# Mutating a nanobody against coiled-coil domain-containing protein 94

The target is coiled-coil domain-containing protein 94 from Mesangiospermae, possibly a single domain of it.

Target sequence: MVRIMLPMSIRCNTCENCMCRGTKFNARKQEIPGETYMGIQIFRFYFKCNRCAAELTMRSDPQTADYIVGPEATRLNAEDEAAHEMIQPLQNLAL

Starting nanobody, numbered sequentially like the target: QVQLQESGGGLVQPGGSLRLSCAASGTIARIFIIGWYRQAPGKERELVASIDTGGFTVYAESVEGRFTISRDNVKNTLYLQMNSLKPEDTAMYYCRDDDGGSWGQGTQVTVSS

Backbone model:
């Protein structure tokens, strides 16, 4: 078990909970045998949604120097986060 | 093939602090993930902390909140600041290029009253 800091914001696909970049989790770290990019080792992390406890996955992507979230969650960017905030005000205006 | 050289180990009392350094022969900025591992007598080598080029960190549960990993691409050096040291932190500490799997020679940390 390791402590990780989310490198990006994500939304759980089970309960739609949003977990911000920098949120800390307990995770299992796994080295993926035989899976490399140009000789660079790829790592996988298993952790749980802090709202519904659904298992979430993420792996390193040496090609882009970034991480790829598994199918259990959706990566958010600043535009997606802003869209979520704008939906709340629009609903209020429709009153 | 990055060559890695650790330093900064020593004997400290419980509650003390040490700062480990790892100098690289190549450019550390080209290493996506680099980290610190440790091996206590009779135990397997375990991850202590790692850091990627974006500054995102992984820590062993046993050291989180007490140890801080950092990298300085200008000085070409990886650091491990170890605070609130405990006897169970006694081990040989190794720097590792997690991309290519290269290891340093290790530096001994001994925490004893």
């Amino acid at each position: 078990m390791v402590r990780i800091m989310l490198p990006m914001s994500i939304r759980c696909n089970t309960c739609e909970n949003c977990m911000c970049r920098g949120t800390k989790f307990n995770a299992r770290k796994q080295e993926i045998p035989g899976e490399t990019y140009m000789g660079i080792q790829i790592f996988r992390f298993y952790f749980k949604c802090n709202r519904c406890a659904a298992e979430l996955t993420m792996r390193s992507d040496p090609q882009t120097a970034d991480y790829i979230v598994g199918p259990e969650a959706t990566r958010l960017n600043a535009e997606d986060e802003a869209a979520h905030e704008m939906i709340q005000p629009l609903q209020n205006l429709a009153l | 093939q990055v060559q890695l050289q650790e330093s900064g180990g020593g004997l400290v009392q419980p509650g003390g602090s040490l700062r480990l350094s790892c100098a690289a022969s190549g450019t550390i900025a080209r290493i996506f993930i680099i980290g610190w591992y440790r091996q206590a007598p009779g135990k397997e080598r375990e991850l202590v902390a790692s850091i990627d080029t974006g500054g995102f960190t992984v820590y062993a549960e046993s050291v989180e909140g007490r140890f801080t990993i950092s990298r300085d691409n200008v000085k070409n050096t990886l650091y491990l600041q170890m605070n609130s040291l405990k006897p169970e932190d006694t081990a040989m500490y190794y720097c590792r290029d997690d991309d290519g799997g290269s290891w340093g020679q290790g530096t001994q940390v001994t925490v004893s009253s």

All structures and binding effects here are computed predictions, not measurements.

## 1. p.Phe56Val

The starting design is our first template, the design each mutant is built on and compared with. Its CDR2 residue Phe56 rests against target Met5 and Pro7. With p.Phe56Val, the binder is predicted to bind far more weakly. No reliable pose emerges, perhaps because valine cannot fill the ring's space.

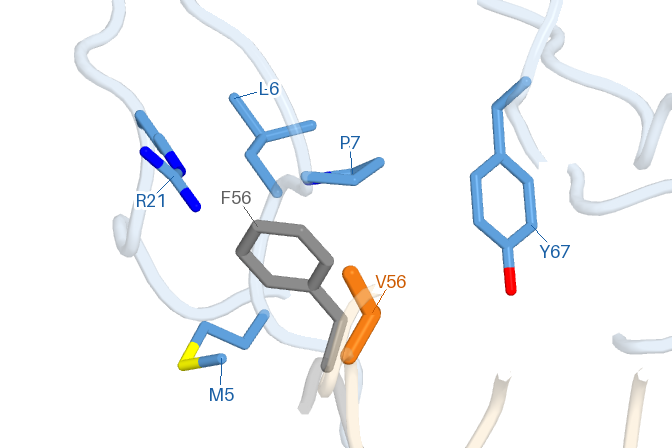
Position 56 under p.Phe56Val, laid onto the template's pose, with the old side chain gray, the new one orange, and target residues including Met5 and Pro7 blue. These views use one predicted model apiece and draw its polar contacts as dashes; the text goes by what most predictions agree on, which may be fewer bonds.

## 2. p.Phe32Tyr

Binder Phe32, in CDR1, lies against target Pro62, Ala65, Asp66 and Tyr67. If p.Phe32Tyr is introduced, binding is expected to weaken sharply. The pose becomes uncertain, suggesting that this loop-and-strand patch has no place for an added hydroxyl.

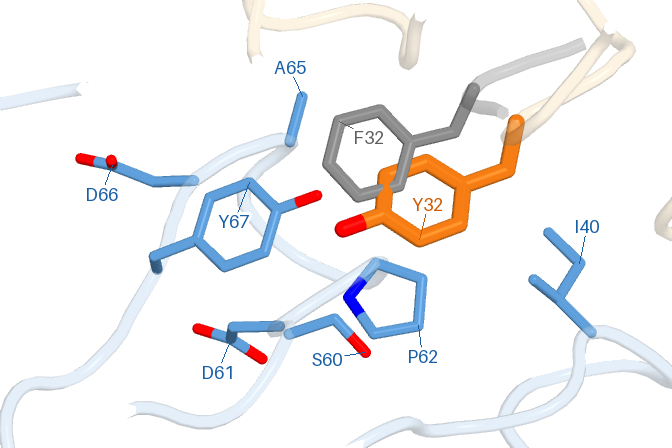
The p.Phe32Tyr site among target Pro62, Ala65, Asp66 and Tyr67.

## 3. p.Asp52Glu

Binder Asp52, in CDR2, touches and hydrogen-bonds to target Tyr67. Under p.Asp52Glu, predicted affinity falls steeply. The model cannot place the binder with confidence. Since the charge is unchanged, extra length is the likely problem.

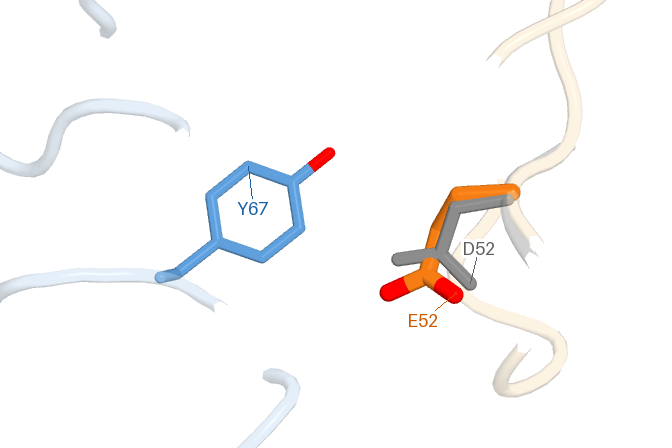
The p.Asp52Glu site beside target Tyr67.

## 4. p.Tyr59Glu

Binder Tyr59, in CDR2, makes a backbone-to-backbone hydrogen bond with target Arg3. The p.Tyr59Glu mutant is modelled to associate more readily than the template, and replaces it.

The backbone bond persists, while binder Phe32 loses target Pro62 and binder Glu64 loses its salt bridge to target Lys24. These contacts do not explain the gain.

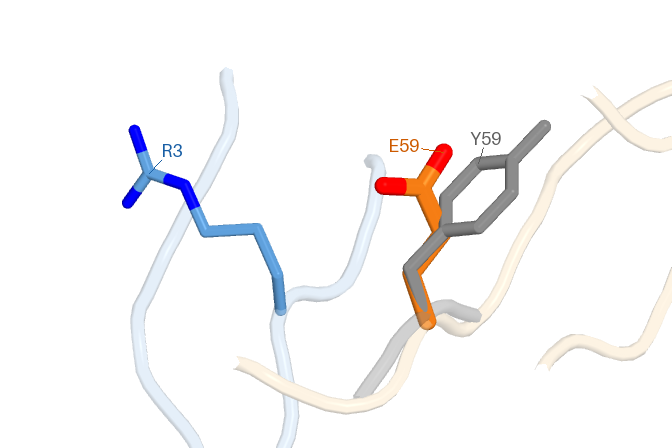
The p.Tyr59Glu site beside target Arg3.

## 5. p.Phe56Tyr

In the new template, Phe56 touches target Met5, Leu6 and Pro7. With p.Phe56Tyr, the binder is predicted to bind much more weakly. It has no dependable pose. Keeping the ring is apparently not enough, and a hydroxyl may be costly to bury among these nonpolar residues.

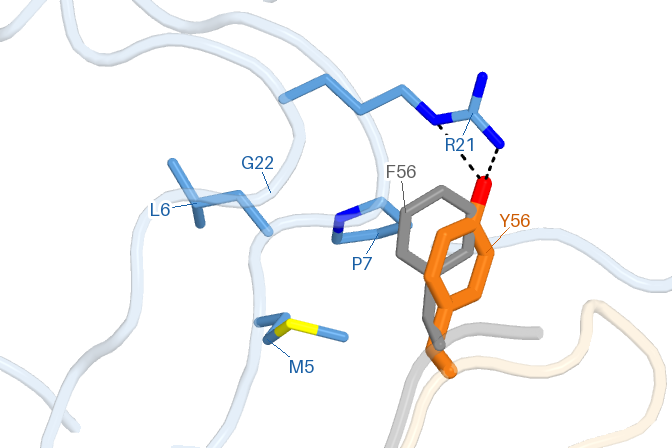
The p.Phe56Tyr site near target Met5, Leu6 and Pro7.

## 6. p.Phe56Met and p.Asp98Ser

Binder Phe56 covers target Met5 through Pro7, while Asp98, in CDR3, leans on target Phe43. If both mutations are introduced, binding is expected to weaken greatly. The pose is unresolved. Flexible methionine may be a poor substitute for a flat ring, but the serine could also be responsible.

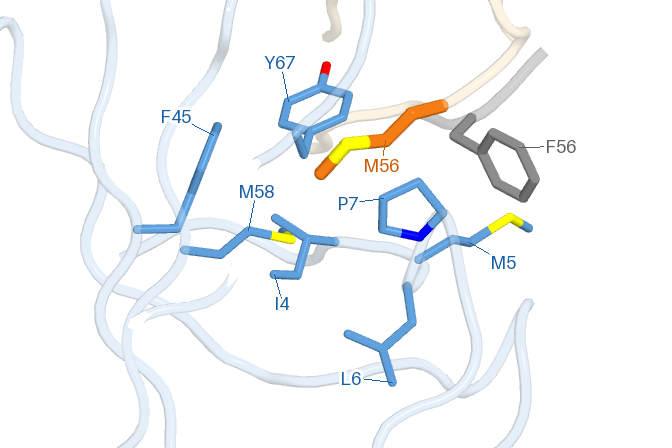
The p.Phe56Met site with target residues including Met5, Pro7, Phe45 and Tyr67.

## 7. p.Asp52Leu

This mutation replaces the binder's Asp52, hydrogen-bonded to target Tyr67, with a nonpolar branch. Under p.Asp52Leu, computed affinity drops a long way. No convincing pose is found, and leucine may be too bulky or too greasy for this spot.

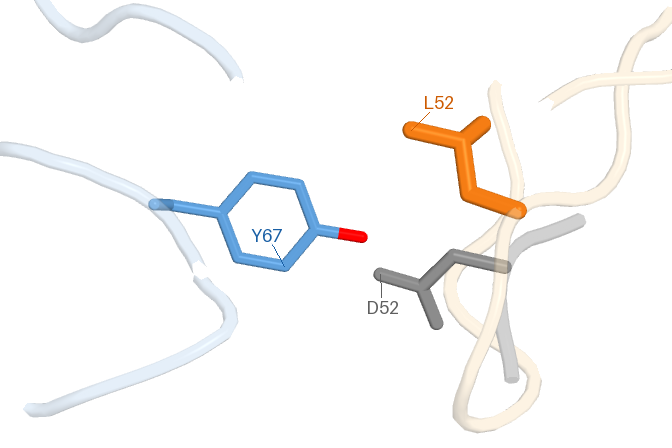
The p.Asp52Leu site next to target Tyr67.

## 8. p.Ser50Val

Binder Ser50, in CDR2, only grazes target Lys29. The p.Ser50Val mutant is modelled to associate far less readily than the template.

Valine makes no consistent target contact. Binder Arg96 loses its salt bridge to target Glu31, and binder Asp99 its backbone bond to target Gln41. The branched side chain may be nudging CDR3 out of place.

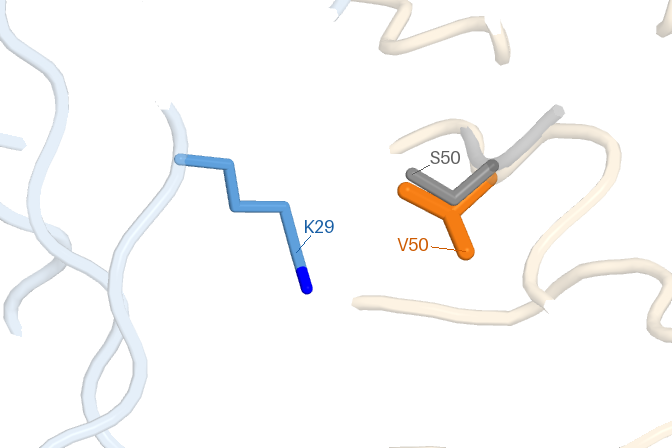
The p.Ser50Val site near target Lys29.

## 9. p.Asp52Pro and p.Thr57Arg

Binder Asp52 bonds to target Tyr67, and Thr57, also in CDR2, pairs its backbone with target Met5. With these two mutations, the binder is predicted to bind far more weakly. Its placement is unreliable. Proline could distort the loop, or arginine could crowd the paired strands.

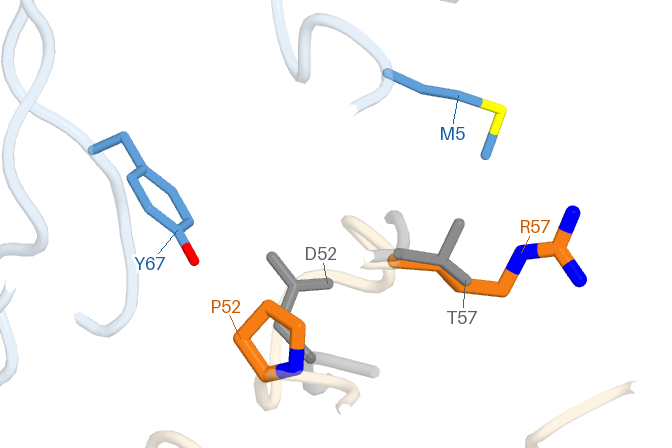
The p.Asp52Pro and p.Thr57Arg sites with target Met5 and Tyr67.

## 10. p.Asp52Met

Here the binder's Asp52, partner to target Tyr67, becomes a flexible, nonpolar residue. If p.Asp52Met is introduced, binding is expected to weaken severely. The model settles on no trustworthy pose. Together with glutamate and leucine, this points to limited room at position 52.

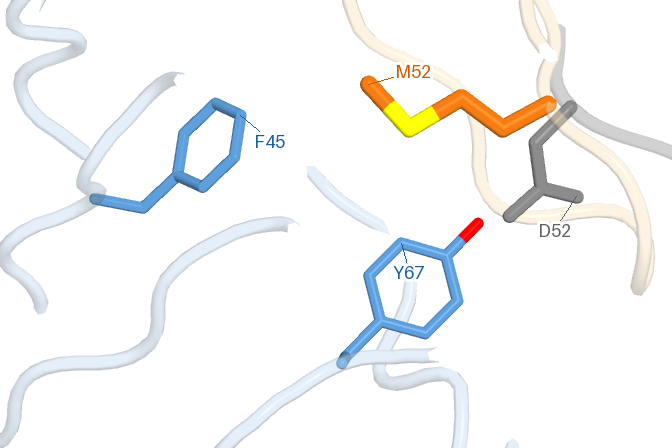
The p.Asp52Met site with target Phe45 and Tyr67.

## 11. p.Thr57Ser and p.Arg96Gly

Binder Thr57 shares a backbone bond with target Met5, and Arg96, in CDR3, forms a salt bridge with target Glu31. Under this pair of mutations, predicted affinity plunges. No clear pose remains. Glycine removes the bridging charge and serine favors strands less than threonine does, so either could contribute.

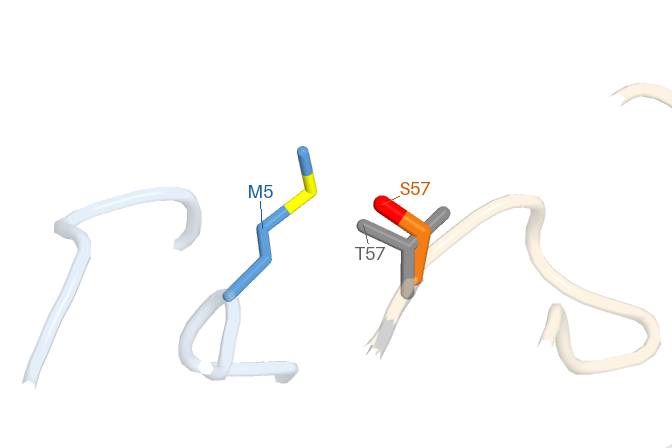
The p.Thr57Ser site, laid onto the template's pose, beside target Met5.

## 12. p.Glu59Thr and p.Asp99Pro

Binder Glu59 pairs its backbone with target Arg3. Asp99, in CDR3, does the same with target Gln41 and touches Ile40. The double mutant is modelled to associate much less readily, and its pose is in doubt. Proline lacks a backbone amide hydrogen and could disrupt the Gln41 pairing, though the threonine's effect cannot be separated.

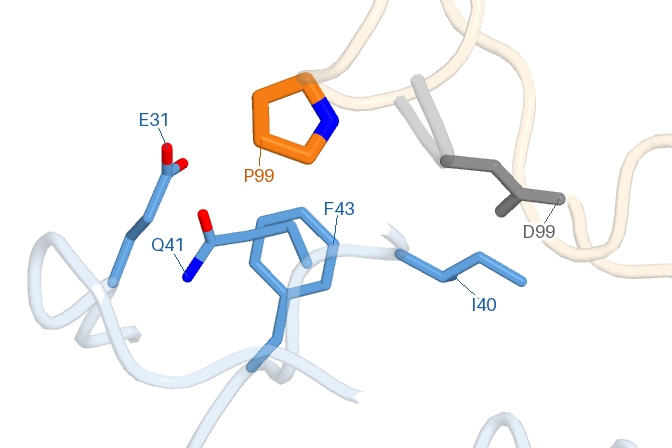
The p.Asp99Pro site, laid onto the template's pose, near target Ile40, Gln41 and Phe43.

## 13. p.Gly55Arg and p.Asp99Asn

Binder Gly55, in CDR2, just brushes target Met5, while Asp99 meets target Ile40 and Gln41. With both mutations, the binder is predicted to bind far more weakly. It cannot be placed reliably. The loop may need glycine's flexibility, or position 99 may need aspartate.

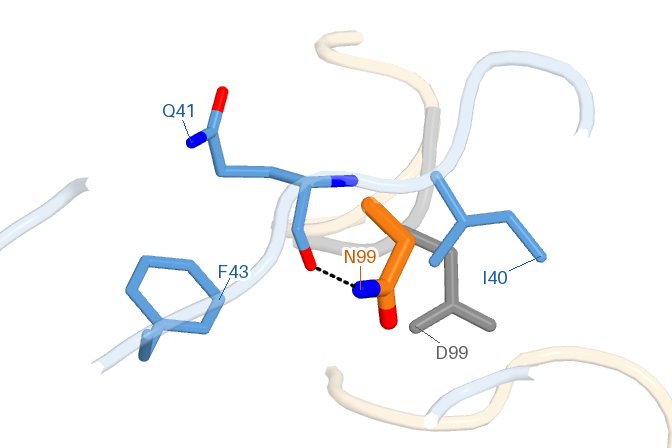
The p.Asp99Asn site with target Ile40, Gln41 and Phe43.

## 14. p.Asp52Ser and p.Gly54Arg

Binder Asp52 hydrogen-bonds to target Tyr67, and Gly54, in CDR2, has only a faint contact with target Arg21. If both mutations are introduced, binding is expected to improve, so this mutant becomes the template.

Ser52 still touches Tyr67, without the hydrogen bond. Arg54 hydrogen-bonds to the backbone of target Thr64 and Ala65 and lies against Asp66. Binder Phe32 gains target Ser60, Asp61 and Pro62, while Phe56 loses Leu6.

Serine plausibly fits where larger residues do not, and arginine suits backbone carbonyls beside an acidic residue. Neither is tested alone, so the credit belongs to the pair.

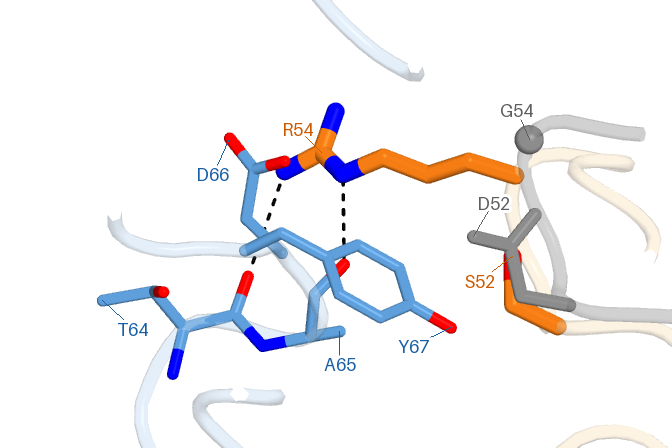
The p.Asp52Ser and p.Gly54Arg sites with target Thr64, Ala65, Asp66 and Tyr67.

## 15. p.Val58Ile and p.Asp99Ile

Binder Val58, in CDR2, nestles against target Val2, Ile4 and Phe45, while Asp99 holds target Ile40 and Gln41. Under these mutations, computed affinity falls sharply. No credible pose appears. Isoleucine might overfill the first site or unsettle the second.

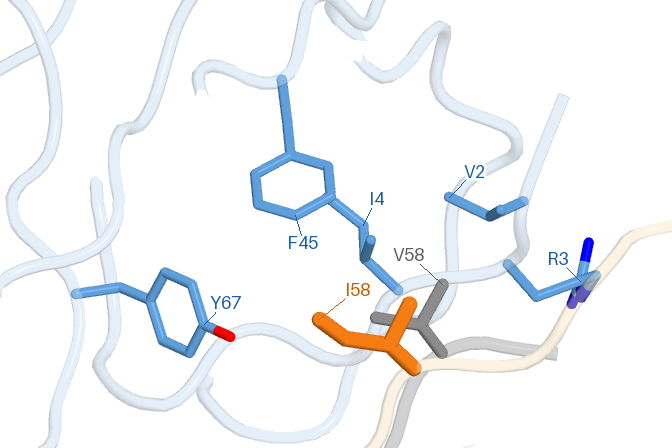
The p.Val58Ile site among target Val2, Ile4 and Phe45.

## 16. p.Asp99Asn

This time binder Asp99, which touches target Ile40 and bonds to the Gln41 backbone, changes alone. The p.Asp99Asn mutant is modelled to associate far less readily than the template.

Asparagine keeps Ile40 but loses the backbone bond. Binder Phe56 regains target Leu6, and Phe32 loses Asp61. Because the two side chains are similar in size, the carboxylate may help position CDR3. This mutation might also account for mutant 13.

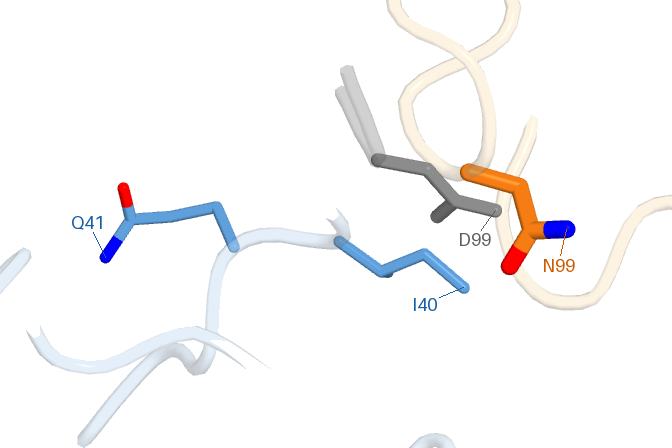
The p.Asp99Asn site beside target Ile40 and Gln41.

## 17. p.Glu59Trp

Binder Glu59 engages target Arg3 through its backbone. With p.Glu59Trp, the binder is predicted to bind far more strongly, and the mutation is kept.

Tryptophan retains the backbone bond and spreads across target Arg3, Ile4, Met5, Lys24 and Leu95. That leucine also gains contacts with binder Thr57 and Ile69 and a backbone bond with Gly65, while binder Glu64 no longer presses against Arg3. The broad indole probably buries nonpolar surface, including the stems of the arginine and lysine, and helps seat the target's tail.

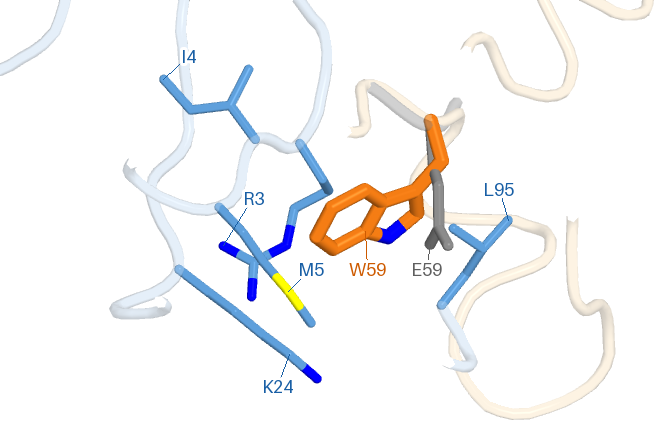
The p.Glu59Trp site with target Arg3, Ile4, Met5, Lys24 and Leu95.

## What the predictions favor

Mutant 17 is the best design overall, carrying p.Asp52Ser, p.Gly54Arg and p.Tyr59Trp relative to the start. It is predicted to bind far better than the starting nanobody, with a confidently modelled interface.

Final sequence: QVQLQESGGGLVQPGGSLRLSCAASGTIARIFIIGWYRQAPGKERELVASISTRGFTVWAESVEGRFTISRDNVKNTLYLQMNSLKPEDTAMYYCRDDDGGSWGQGTQVTVSS

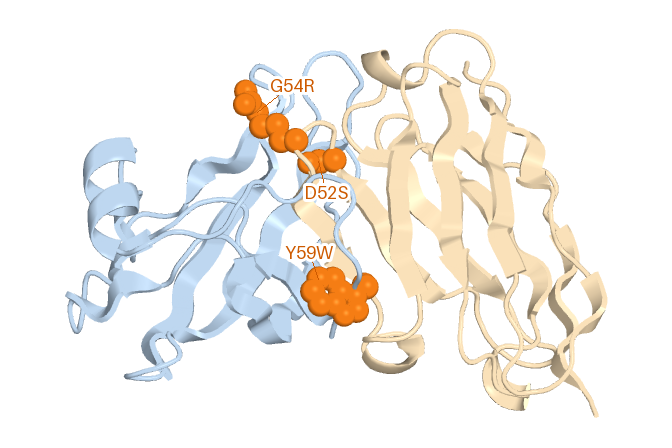
The final complex, with the target pale blue, the binder pale orange, and side chains that differ from the start as orange spheres.

The predictions favor a CDR2 that pairs backbones with the target's first strand, through binder Thr57 and Trp59. Alongside it, they favor phenylalanine at binder position 56 and tryptophan at 59, with Val58 retained against target Val2, Ile4 and Phe45. Tryptophan's gain may depend partly on target Leu95, which ends the sequence shown and could sit differently in a longer protein.

Around target residues 60 to 67, the favored binder has Phe32, plus a small serine at 52 combined with arginine at 54. In CDR3, it keeps Asp99 against target Ile40 and Gln41, and Arg96 bridging to target Glu31, though the latter is never changed alone.

On the binder, the predictions argue against tyrosine at 32 or 56, a smaller side chain at 56, larger ones at 52, valine at 50, and even the conservative swap to asparagine at 99.